# Antibody Fv mutants against a Pseudomonas helix-turn-helix protein

Target, a helix-turn-helix protein from Pseudomonas: MDVKQAFGIALRNARKRQKLTQEDFSIVSSRTYLSCLERGTKAVSLEKVVELTERLGIHPLALIVETFLVIDPGLDLEQLVDSVKSEMKKPS

Starting Fv, numbered sequentially along each chain: VH: QVQLVESGGGLVQPGGSLRLSCAASGFTFSSYGMSWVRQAPGKGLEWVSAIRGDLGVTYYADSVKGRFTISRDNSKNTLYLQMNSLRAEDTAVYYCARIQYSSGSGSFFDVWGQGTLVTVSS VL: QSALTQPASVSGSPGQSITISCTGTSSEVGSIDYASWYQQHPGKAPKLMIYGANKRPSGVSNRFSGSKSGNTASLTISGLQAGDEADYYCSSKSYYTSSFVFGTGTKVEIK

Backbone model:
């Protein structure tokens, strides 16, 4: 499973948690494009992530975080957050 | 003491089905991803499938996609592998393994069961 | 087919040091960034020896050490003993997939 496929899983999960269909996104993105994103056949830009998450009513990082949790079966949310905090505290 | 015990192996004909179980003890089962790894007689280790502790996400090697289904029952501390449409090349010892993660180290298999033998033969 | 290549066998004399290589390629899905190493005696389950390329779990002898350079991970066994005679597998998860990959395996022989 690559990063595009992991994003597709995260997007599908988020959409289903909000009880939205692919067709509910027709104003933001075509149904065909959304289907490609969820199947992992197309890459997504950060700008598109912002648009999709605005429609979902969630923070853009929620999709990005879940994507990387899906990528690594052993990684949990607390471990990921701790890693990010540690990196952000490093002097430059 | 962390322990994984596989069961359900046996002799089965090509095209048949078999369900493996892995009983887990000594740790919070739902907090860990789990995996199946197999080894054909005289051959190396081959990763088969994995499942997260959360999110309901499963993973399969290409060689088993569409034929094998990994699942877990966290209330019973048990991992399962449903194997359908079995082939002679599926003959192997099947190991249950716990997926551990460490920051800066990635994911790895820190605890293994003893294995259960599956033989697919006419 | 494995994306991680190991020598089929490595031999050494008691007390010597030996090194087992594990090489991924950029044309394959395998990546060696944080390799793990497993020891397997005949008829036994694998045992984790090294994780994160160079870290030892509790209870593993300091005779076992790991390193990486480029797309090659290495396991070094110093002070070779009879009990080290086993098969050794590297493993990694590719950056390009969430699949785990095992190396081809190396038999360590003591002569």
């Amino acid at each position: 499973m690559d990063v595009k496929q992991a994003f597709g899983i995260a997007l599908r999960n988020a959409r289903k948690r909000q009880k939205l269909t692919q067709e509910d996104f027709s104003i933001v993105s075509s149904r065909t494009y959304l289907s490609c994103l969820e199947r992992g056949t197309k890459a997504v830009s950060l700008e598109k992530v912002v648009e999709l998450t605005e429609r979902l009513g969630i923070h853009p990082l929620a999709l990005i975080v879940e994507t990387f949790l899906v990528i690594d079966p052993g990684l949990d949310l607390e471990q990921l957050v701790d890693s990010v905090k540690s990196e952000m505290k490093k002097p430059s | 003491q962390v322990q994984l015990v596989e069961s359900g192996g046996g002799l089965v004909q090509p095209g048949g089905s078999l369900r493996l179980s892995c009983a887990a003890s000594g740790f919070t089962f739902s907090s860990y991803g789990m995996s199946w790894v197999r080894q054909a007689p005289g051959k190396g280790l081959e990763w088969v499938s994995a499942i997260r502790g959360d999110l309901g996400v499963t993973y399969y090697a290409d060689s088993v996609k569409g034929r094998f289904t990994i699942s877990r029952d966290n209330s019973k501390n048990t991992l399962y592998l449903q194997m359908n449409s079995l082939r002679a090349e599926d003959t192997a010892v099947y190991y249950c393994a716990r997926i551990q993660y460490s920051s800066g180290s990635g994911s790895f298999f820190d605890v293994w069961g003893q294995g259960t033998l599956v033989t697919v033969s006419s | 087919q494995s994306a991680l290549t190991q020598p089929a066998s490595v031999s050494g004399s008691p007390g010597q040091s030996i090194t087992i290589s594990c090489t991924g390629t950029s044309s394959e899905v395998g990546s060696i960034d944080y390799a793990s190493w497993y020891q397997q005696h005949p008829g036994k389950a694998p045992k984790l020896m090294i994780y994160g390329a160079n870290k030892r779990p509790s209870g593993v002898s300091n005779r076992f050490s790991g390193s990486k350079s480029g797309n090659t991970a290495s396991l070094t066994i110093s002070g070779l003993q009879a009990g080290d005679e086993a098969d050794y597998y590297c493993s990694s998860k590719s950056y390009y997939t969430s699949s785990f990959v095992f190396g081809t395996g190396t038999k360590v022989e003591i002569k």

All structures and outcomes described here were predicted by computation, and none was measured in an experiment.

## Heavy-chain Tyr101Leu

Once Tyr101Leu was introduced into heavy-chain CDR-H3, the predicted interaction with the target weakened. The tyrosine had lain against target Asp72, Gly74, Leu75 and Gln79, and its backbone had hydrogen-bonded to Gln79. The leucine mutant could not be placed reliably, so its contacts were unknown. A branched aliphatic side chain may have been a poor substitute for a flat ring on this partly polar surface. The starting design remained the running best.

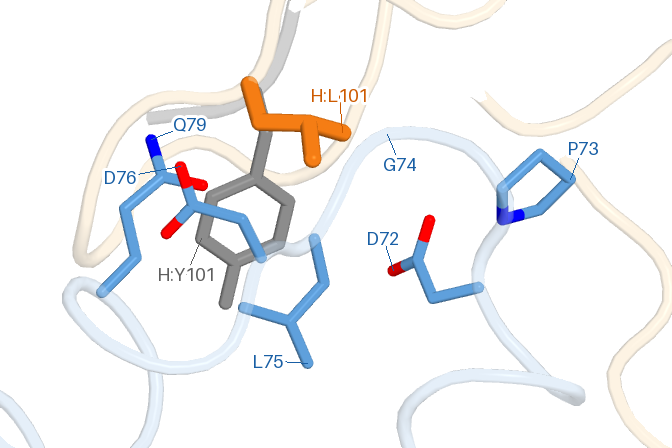
Heavy-chain Tyr101Leu laid onto the earlier pose near target Asp72, Gly74, Leu75 and Gln79, with the old side chain gray, the new one orange and target residues blue. Only one of the repeated predictions is pictured each time, with dashes for its possible hydrogen bonds; the text goes by what most predictions agree on, which may be fewer bonds.

## Heavy-chain Tyr101His

In terms of predicted binding, Tyr101His was an improvement over the running best. Histidine kept the packing against target Gly74, Leu75 and Gln79 and the backbone hydrogen bond to Gln79. It no longer rested on target Asp72, and heavy-chain Ser107 lost its hydrogen bond to the Gly74 backbone, so the contacts alone did not explain the gain. Taken with the leucine result, this suggested that the site suited a flat ring with polar character, perhaps preferably a compact one. His101 was carried forward.

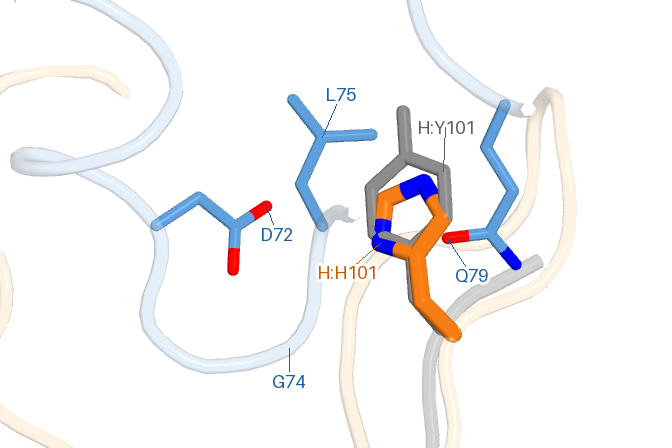
Heavy-chain Tyr101His beside target Asp72, Gly74, Leu75 and Gln79.

## Heavy-chain Arg52Asn

The predicted interface for Arg52Asn, in heavy-chain CDR-H2, was far worse than that of the running best. Arginine had hydrogen-bonded to the backbone of target Leu69, Asp72 and Leu75 while packing against Leu69 and Pro73. No dependable pose emerged with asparagine. A guanidinium group can donate to several carbonyls at once where a helix gives way to a loop, and the short, neutral amide probably lacked the reach to do the same. Arg52 was retained.

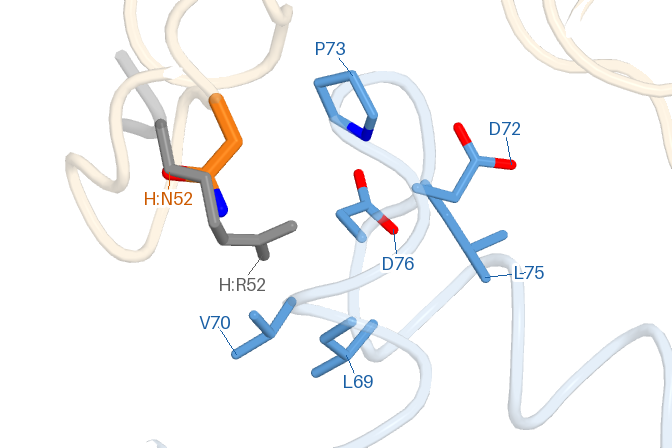
Heavy-chain Arg52Asn with target Leu69, Asp72, Pro73 and Leu75.

## Heavy-chain Ser107Tyr

Applied to the running best, Ser107Tyr in heavy-chain CDR-H3 strongly disfavored predicted binding. The serine had formed a hydrogen bond with target Asp72, whereas the mutant's placement was too uncertain to read contacts from. Tyrosine also carries a hydroxyl, but at the far end of a bulky ring, which may not have fitted so close to the target loop. The mutation was dropped.

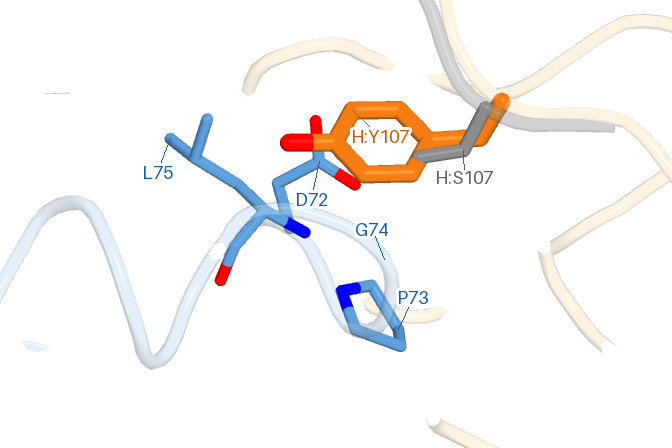
Heavy-chain Ser107Tyr laid onto the earlier pose, next to target Asp72, Pro73, Gly74 and Leu75.

## Heavy-chain Tyr59Glu + Ser103Asn

For the heavy-chain Tyr59Glu + Ser103Asn mutant, predicted binding deteriorated sharply. Tyr59, in CDR-H2, had packed against target Met1 and Pro73 and hydrogen-bonded to the Val70 backbone. Ser103, in CDR-H3, had only grazed target Ser83. Neither new residue could be positioned with confidence. Replacing an aromatic hydrogen-bond donor with a carboxylate beside nonpolar residues was a plausible cause, although this mutant could not separate the two mutations. The running best was unchanged.

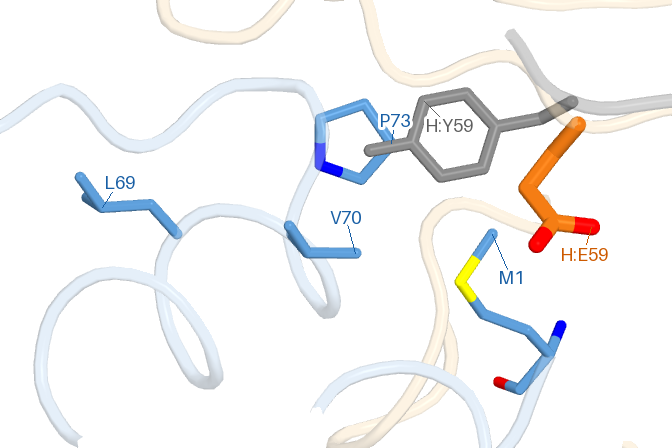
Heavy-chain Tyr59Glu laid onto the earlier pose, with target Met1, Leu69, Val70 and Pro73.

## Light-chain Tyr95Glu + Phe100Leu

Bearing Tyr95Glu + Phe100Leu in light-chain CDR-L3, the binder was predicted to bind the target less strongly. Tyr95 had brushed target Ile71, and Phe100 had packed against target Pro73. Neither replacement held a steady contact, and light-chain Lys93 also lost its packing on Pro73. Aromatic faces pair well with proline rings, so uncovering Pro73 may have been the cost, but a contribution from the new glutamate could not be excluded. Both mutations were discarded.

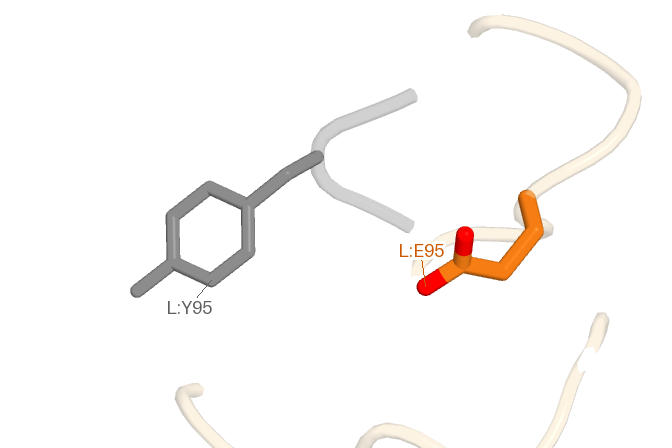
Light-chain Tyr95Glu, with the old binder laid onto the new pose and no target residue near enough to be drawn.

## Heavy-chain Ser107Arg

Once heavy-chain Ser107Arg was introduced, the modelled interaction weakened greatly. Arginine might in principle have replaced the serine's hydrogen bond to target Asp72 with a salt bridge, but the mutant gave no trustworthy pose. With both tyrosine and arginine faring badly, limited room seemed the likeliest explanation, and a complementary charge apparently did not make up for it. Ser107 stayed.

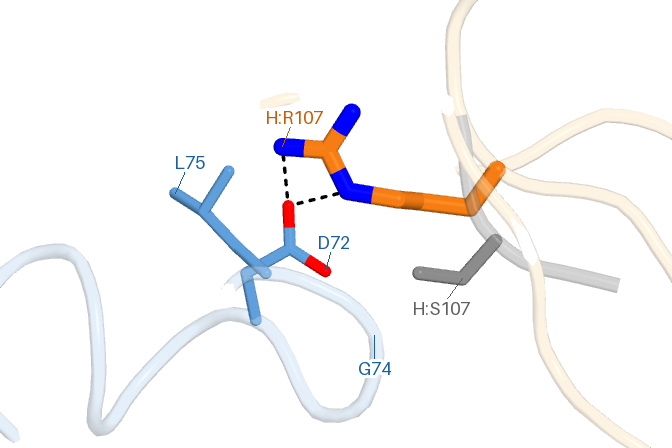
Heavy-chain Ser107Arg near target Asp72, Gly74 and Leu75.

## Heavy-chain Ser103Asn + light-chain Tyr95Ser

In terms of predicted binding, heavy-chain Ser103Asn + light-chain Tyr95Ser was a step forward from the running best. Where Ser103 had just skimmed target Ser83, Asn103 packed against target Gln79 and hydrogen-bonded to its backbone. Light-chain Ser95 touched target Ile71 only lightly, as the tyrosine had. The longer reach of the asparagine amide offered a reasonable explanation, though neither mutation was tested alone. Its presence here also pointed to Tyr59Glu as the more likely liability in the earlier pair. Both mutations were carried forward.

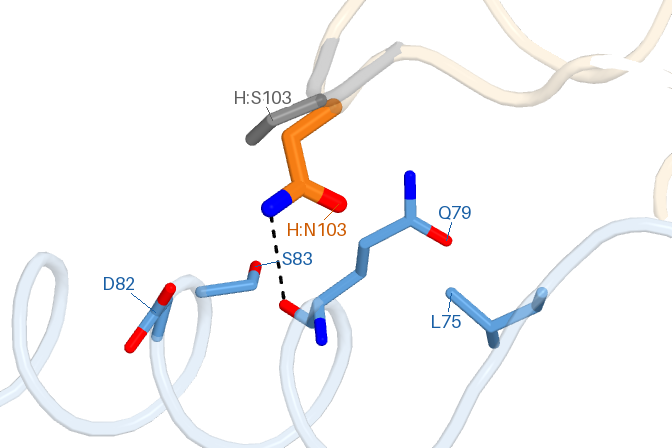
Heavy-chain Ser103Asn with target Leu75, Gln79, Asp82 and Ser83.

## Light-chain Ser98Gly

The modelled interface for Ser98Gly, in light-chain CDR-L3, was much poorer than that of the running best. Glycine preserved the backbone-to-backbone hydrogen bond with target Met1. It lost the serine side chain's hydrogen bond to the Met1 backbone, along with the packing against target Ile71. The small hydroxyl side chain thus appeared to matter, and glycine's extra flexibility may also have loosened the loop. Ser98 was kept.

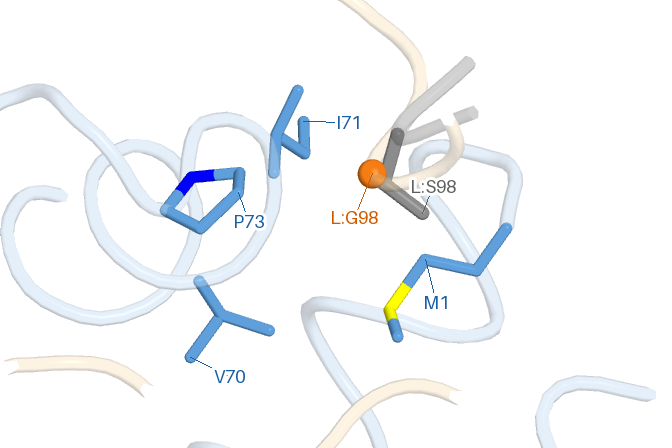
Light-chain Ser98Gly beside target Met1, Val70, Ile71 and Pro73.

## Heavy-chain Gly53Lys

Applied to the running best, Gly53Lys in heavy-chain CDR-H2 favored predicted binding. Glycine had made no lasting contact with the target. Lysine reached target Asp76, packing against it and forming a salt bridge, while light-chain Ser98 gained packing on target Pro73. A long, positively charged side chain probably helped by engaging this acidic loop residue without displacing an existing contact. The mutant became the running best.

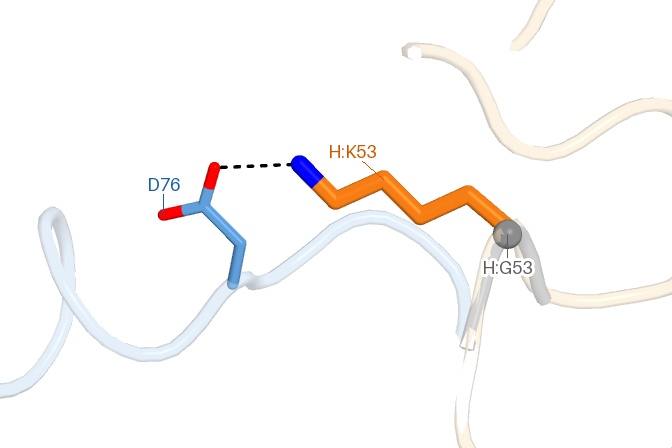
Heavy-chain Gly53Lys and target Asp76.

## Heavy-chain Tyr59Phe

For the heavy-chain Tyr59Phe mutant, binding was predicted to deteriorate markedly. Phenylalanine still packed against target Met1, Val70 and Pro73, but without the hydroxyl it could not hydrogen-bond to the Val70 backbone. Elsewhere, light-chain Lys93 lost its hydrogen bond to the target Ile71 backbone and light-chain Ser98 left Pro73, although heavy-chain Ala50 gained packing there. The ring alone seemed insufficient, and the hydroxyl may have helped hold the neighboring contacts in register. Tyr59 was retained.

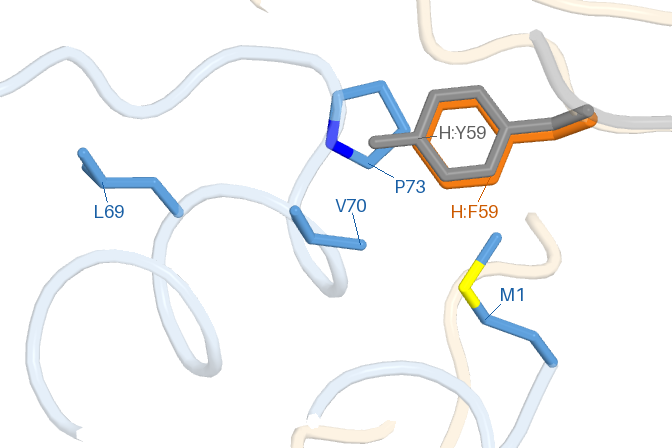
Heavy-chain Tyr59Phe with target Met1, Leu69, Val70 and Pro73.

## Heavy-chain Gln100Lys + light-chain Lys93Phe

Bearing heavy-chain Gln100Lys + light-chain Lys93Phe, the binder was expected to bind with about unchanged strength. Heavy-chain position 100, in CDR-H3, had no stable target contact with either residue. In CDR-L3, Phe93 kept the lysine's packing on target Asp72 and Pro73 and traded its hydrogen bond to the Ile71 backbone for packing against Ile71.

Heavy-chain Ala50 and Ile99 gained packing on target Pro73, and heavy-chain His101 gained a hydrogen bond to Asp72. Against this, heavy-chain Lys53 lost its packing on target Asp76, and light-chain Ser98 lost its packing on Ile71 and Pro73. The gains and losses may have cancelled out. The pair was not adopted.

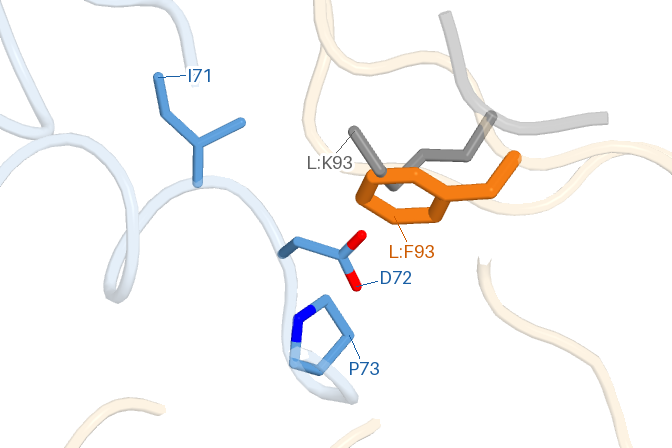
Light-chain Lys93Phe next to target Ile71, Asp72 and Pro73.

## Light-chain Ala53Val

Once Ala53Val was introduced into light-chain CDR-L2, the predicted interaction persisted essentially unaltered. Neither alanine nor valine made a sustained target contact, so the added nonpolar bulk presumably had nothing on the target to pack against. The running best stood.

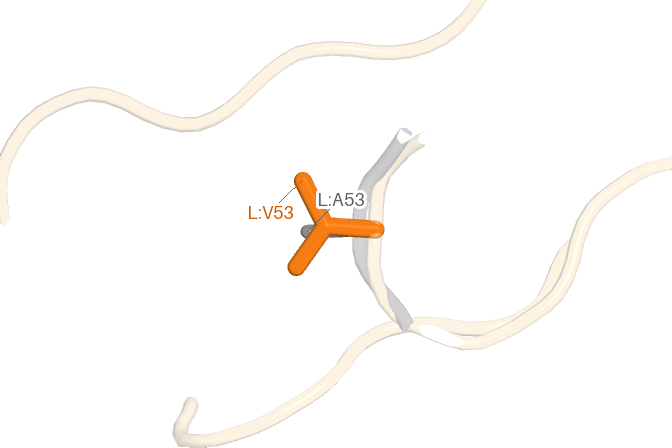
Light-chain Ala53Val, with no target residue close enough to be drawn.

## Heavy-chain Ser102Asn

In terms of predicted binding, Ser102Asn in heavy-chain CDR-H3 was neither a clear gain nor a clear loss relative to the running best. Both residues made only glancing contact with target Gln79. Heavy-chain His101 picked up a hydrogen bond to target Asp72, with no evident benefit. This peripheral position seemed to accept either small polar side chain, and serine was kept.

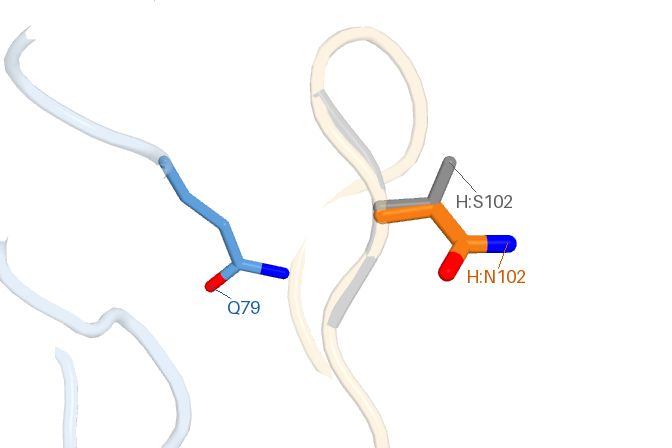
Heavy-chain Ser102Asn beside target Gln79.

## Light-chain Thr97Lys

The predicted interface for Thr97Lys, in light-chain CDR-L3, was roughly equal to that of the running best. Lysine, like threonine, only brushed target Met1 and Ile71. Unlike heavy-chain Lys53, it formed no salt bridge, which suggested that added positive charge did little without a well-placed partner. The mutation was not carried forward.

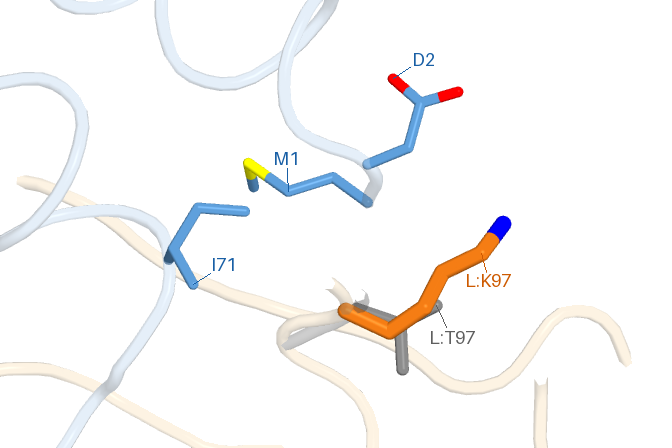
Light-chain Thr97Lys near target Met1, Asp2 and Ile71.

## The resulting design

The overall best design carried heavy-chain Gly53Lys + Tyr101His + Ser103Asn and light-chain Tyr95Ser. It was predicted to bind far better than the starting design, and its interface was modelled with confidence.

Sequence of this design: VH: QVQLVESGGGLVQPGGSLRLSCAASGFTFSSYGMSWVRQAPGKGLEWVSAIRKDLGVTYYADSVKGRFTISRDNSKNTLYLQMNSLRAEDTAVYYCARIQHSNGSGSFFDVWGQGTLVTVSS VL: QSALTQPASVSGSPGQSITISCTGTSSEVGSIDYASWYQQHPGKAPKLMIYGANKRPSGVSNRFSGSKSGNTASLTISGLQAGDEADYYCSSKSSYTSSFVFGTGTKVEIK

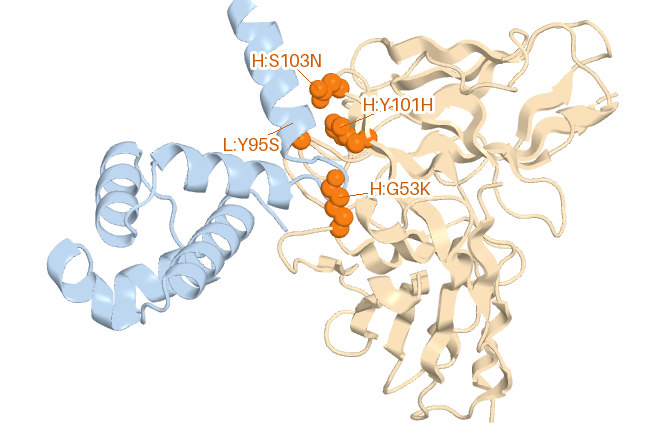
The whole final complex, with the target pale blue, the binder pale orange and the side chains that differ from the start shown as orange spheres.

## What the predictions favored for this target

The predictions favored a binder that gripped the helix end and loop from target Leu69 to Asp76, largely through hydrogen bonds to the target backbone. Heavy-chain position 52 called for the long, multi-donor arginine, position 59 for tyrosine's hydroxyl as well as its ring, and position 107 for a small serine beside target Asp72. Light-chain Ser98 supplied a hydroxyl for the target Met1 backbone.

Packing surrounded these bonds. Light-chain Phe100 lay against target Pro73, and light-chain position 93 appeared to accept lysine or phenylalanine there, though both positions were changed only in paired mutants. Heavy-chain Leu55 covered target Glu66 and Leu69, and heavy-chain Val57 covered Ile9 and Val70, but neither was varied.

The predicted gains came with a compact polar ring at heavy-chain 101, a lysine at heavy-chain 53 to meet target Asp76, and an asparagine at heavy-chain 103 reaching target Gln79, introduced together with light-chain Ser95. The changes to avoid were large side chains at heavy-chain 107, leucine at heavy-chain 101, and removal of the side-chain donors that bonded the target backbone at heavy-chain 52 and 59 and light-chain 98. Single mutations that left a position with little or no target contact made no appreciable predicted difference.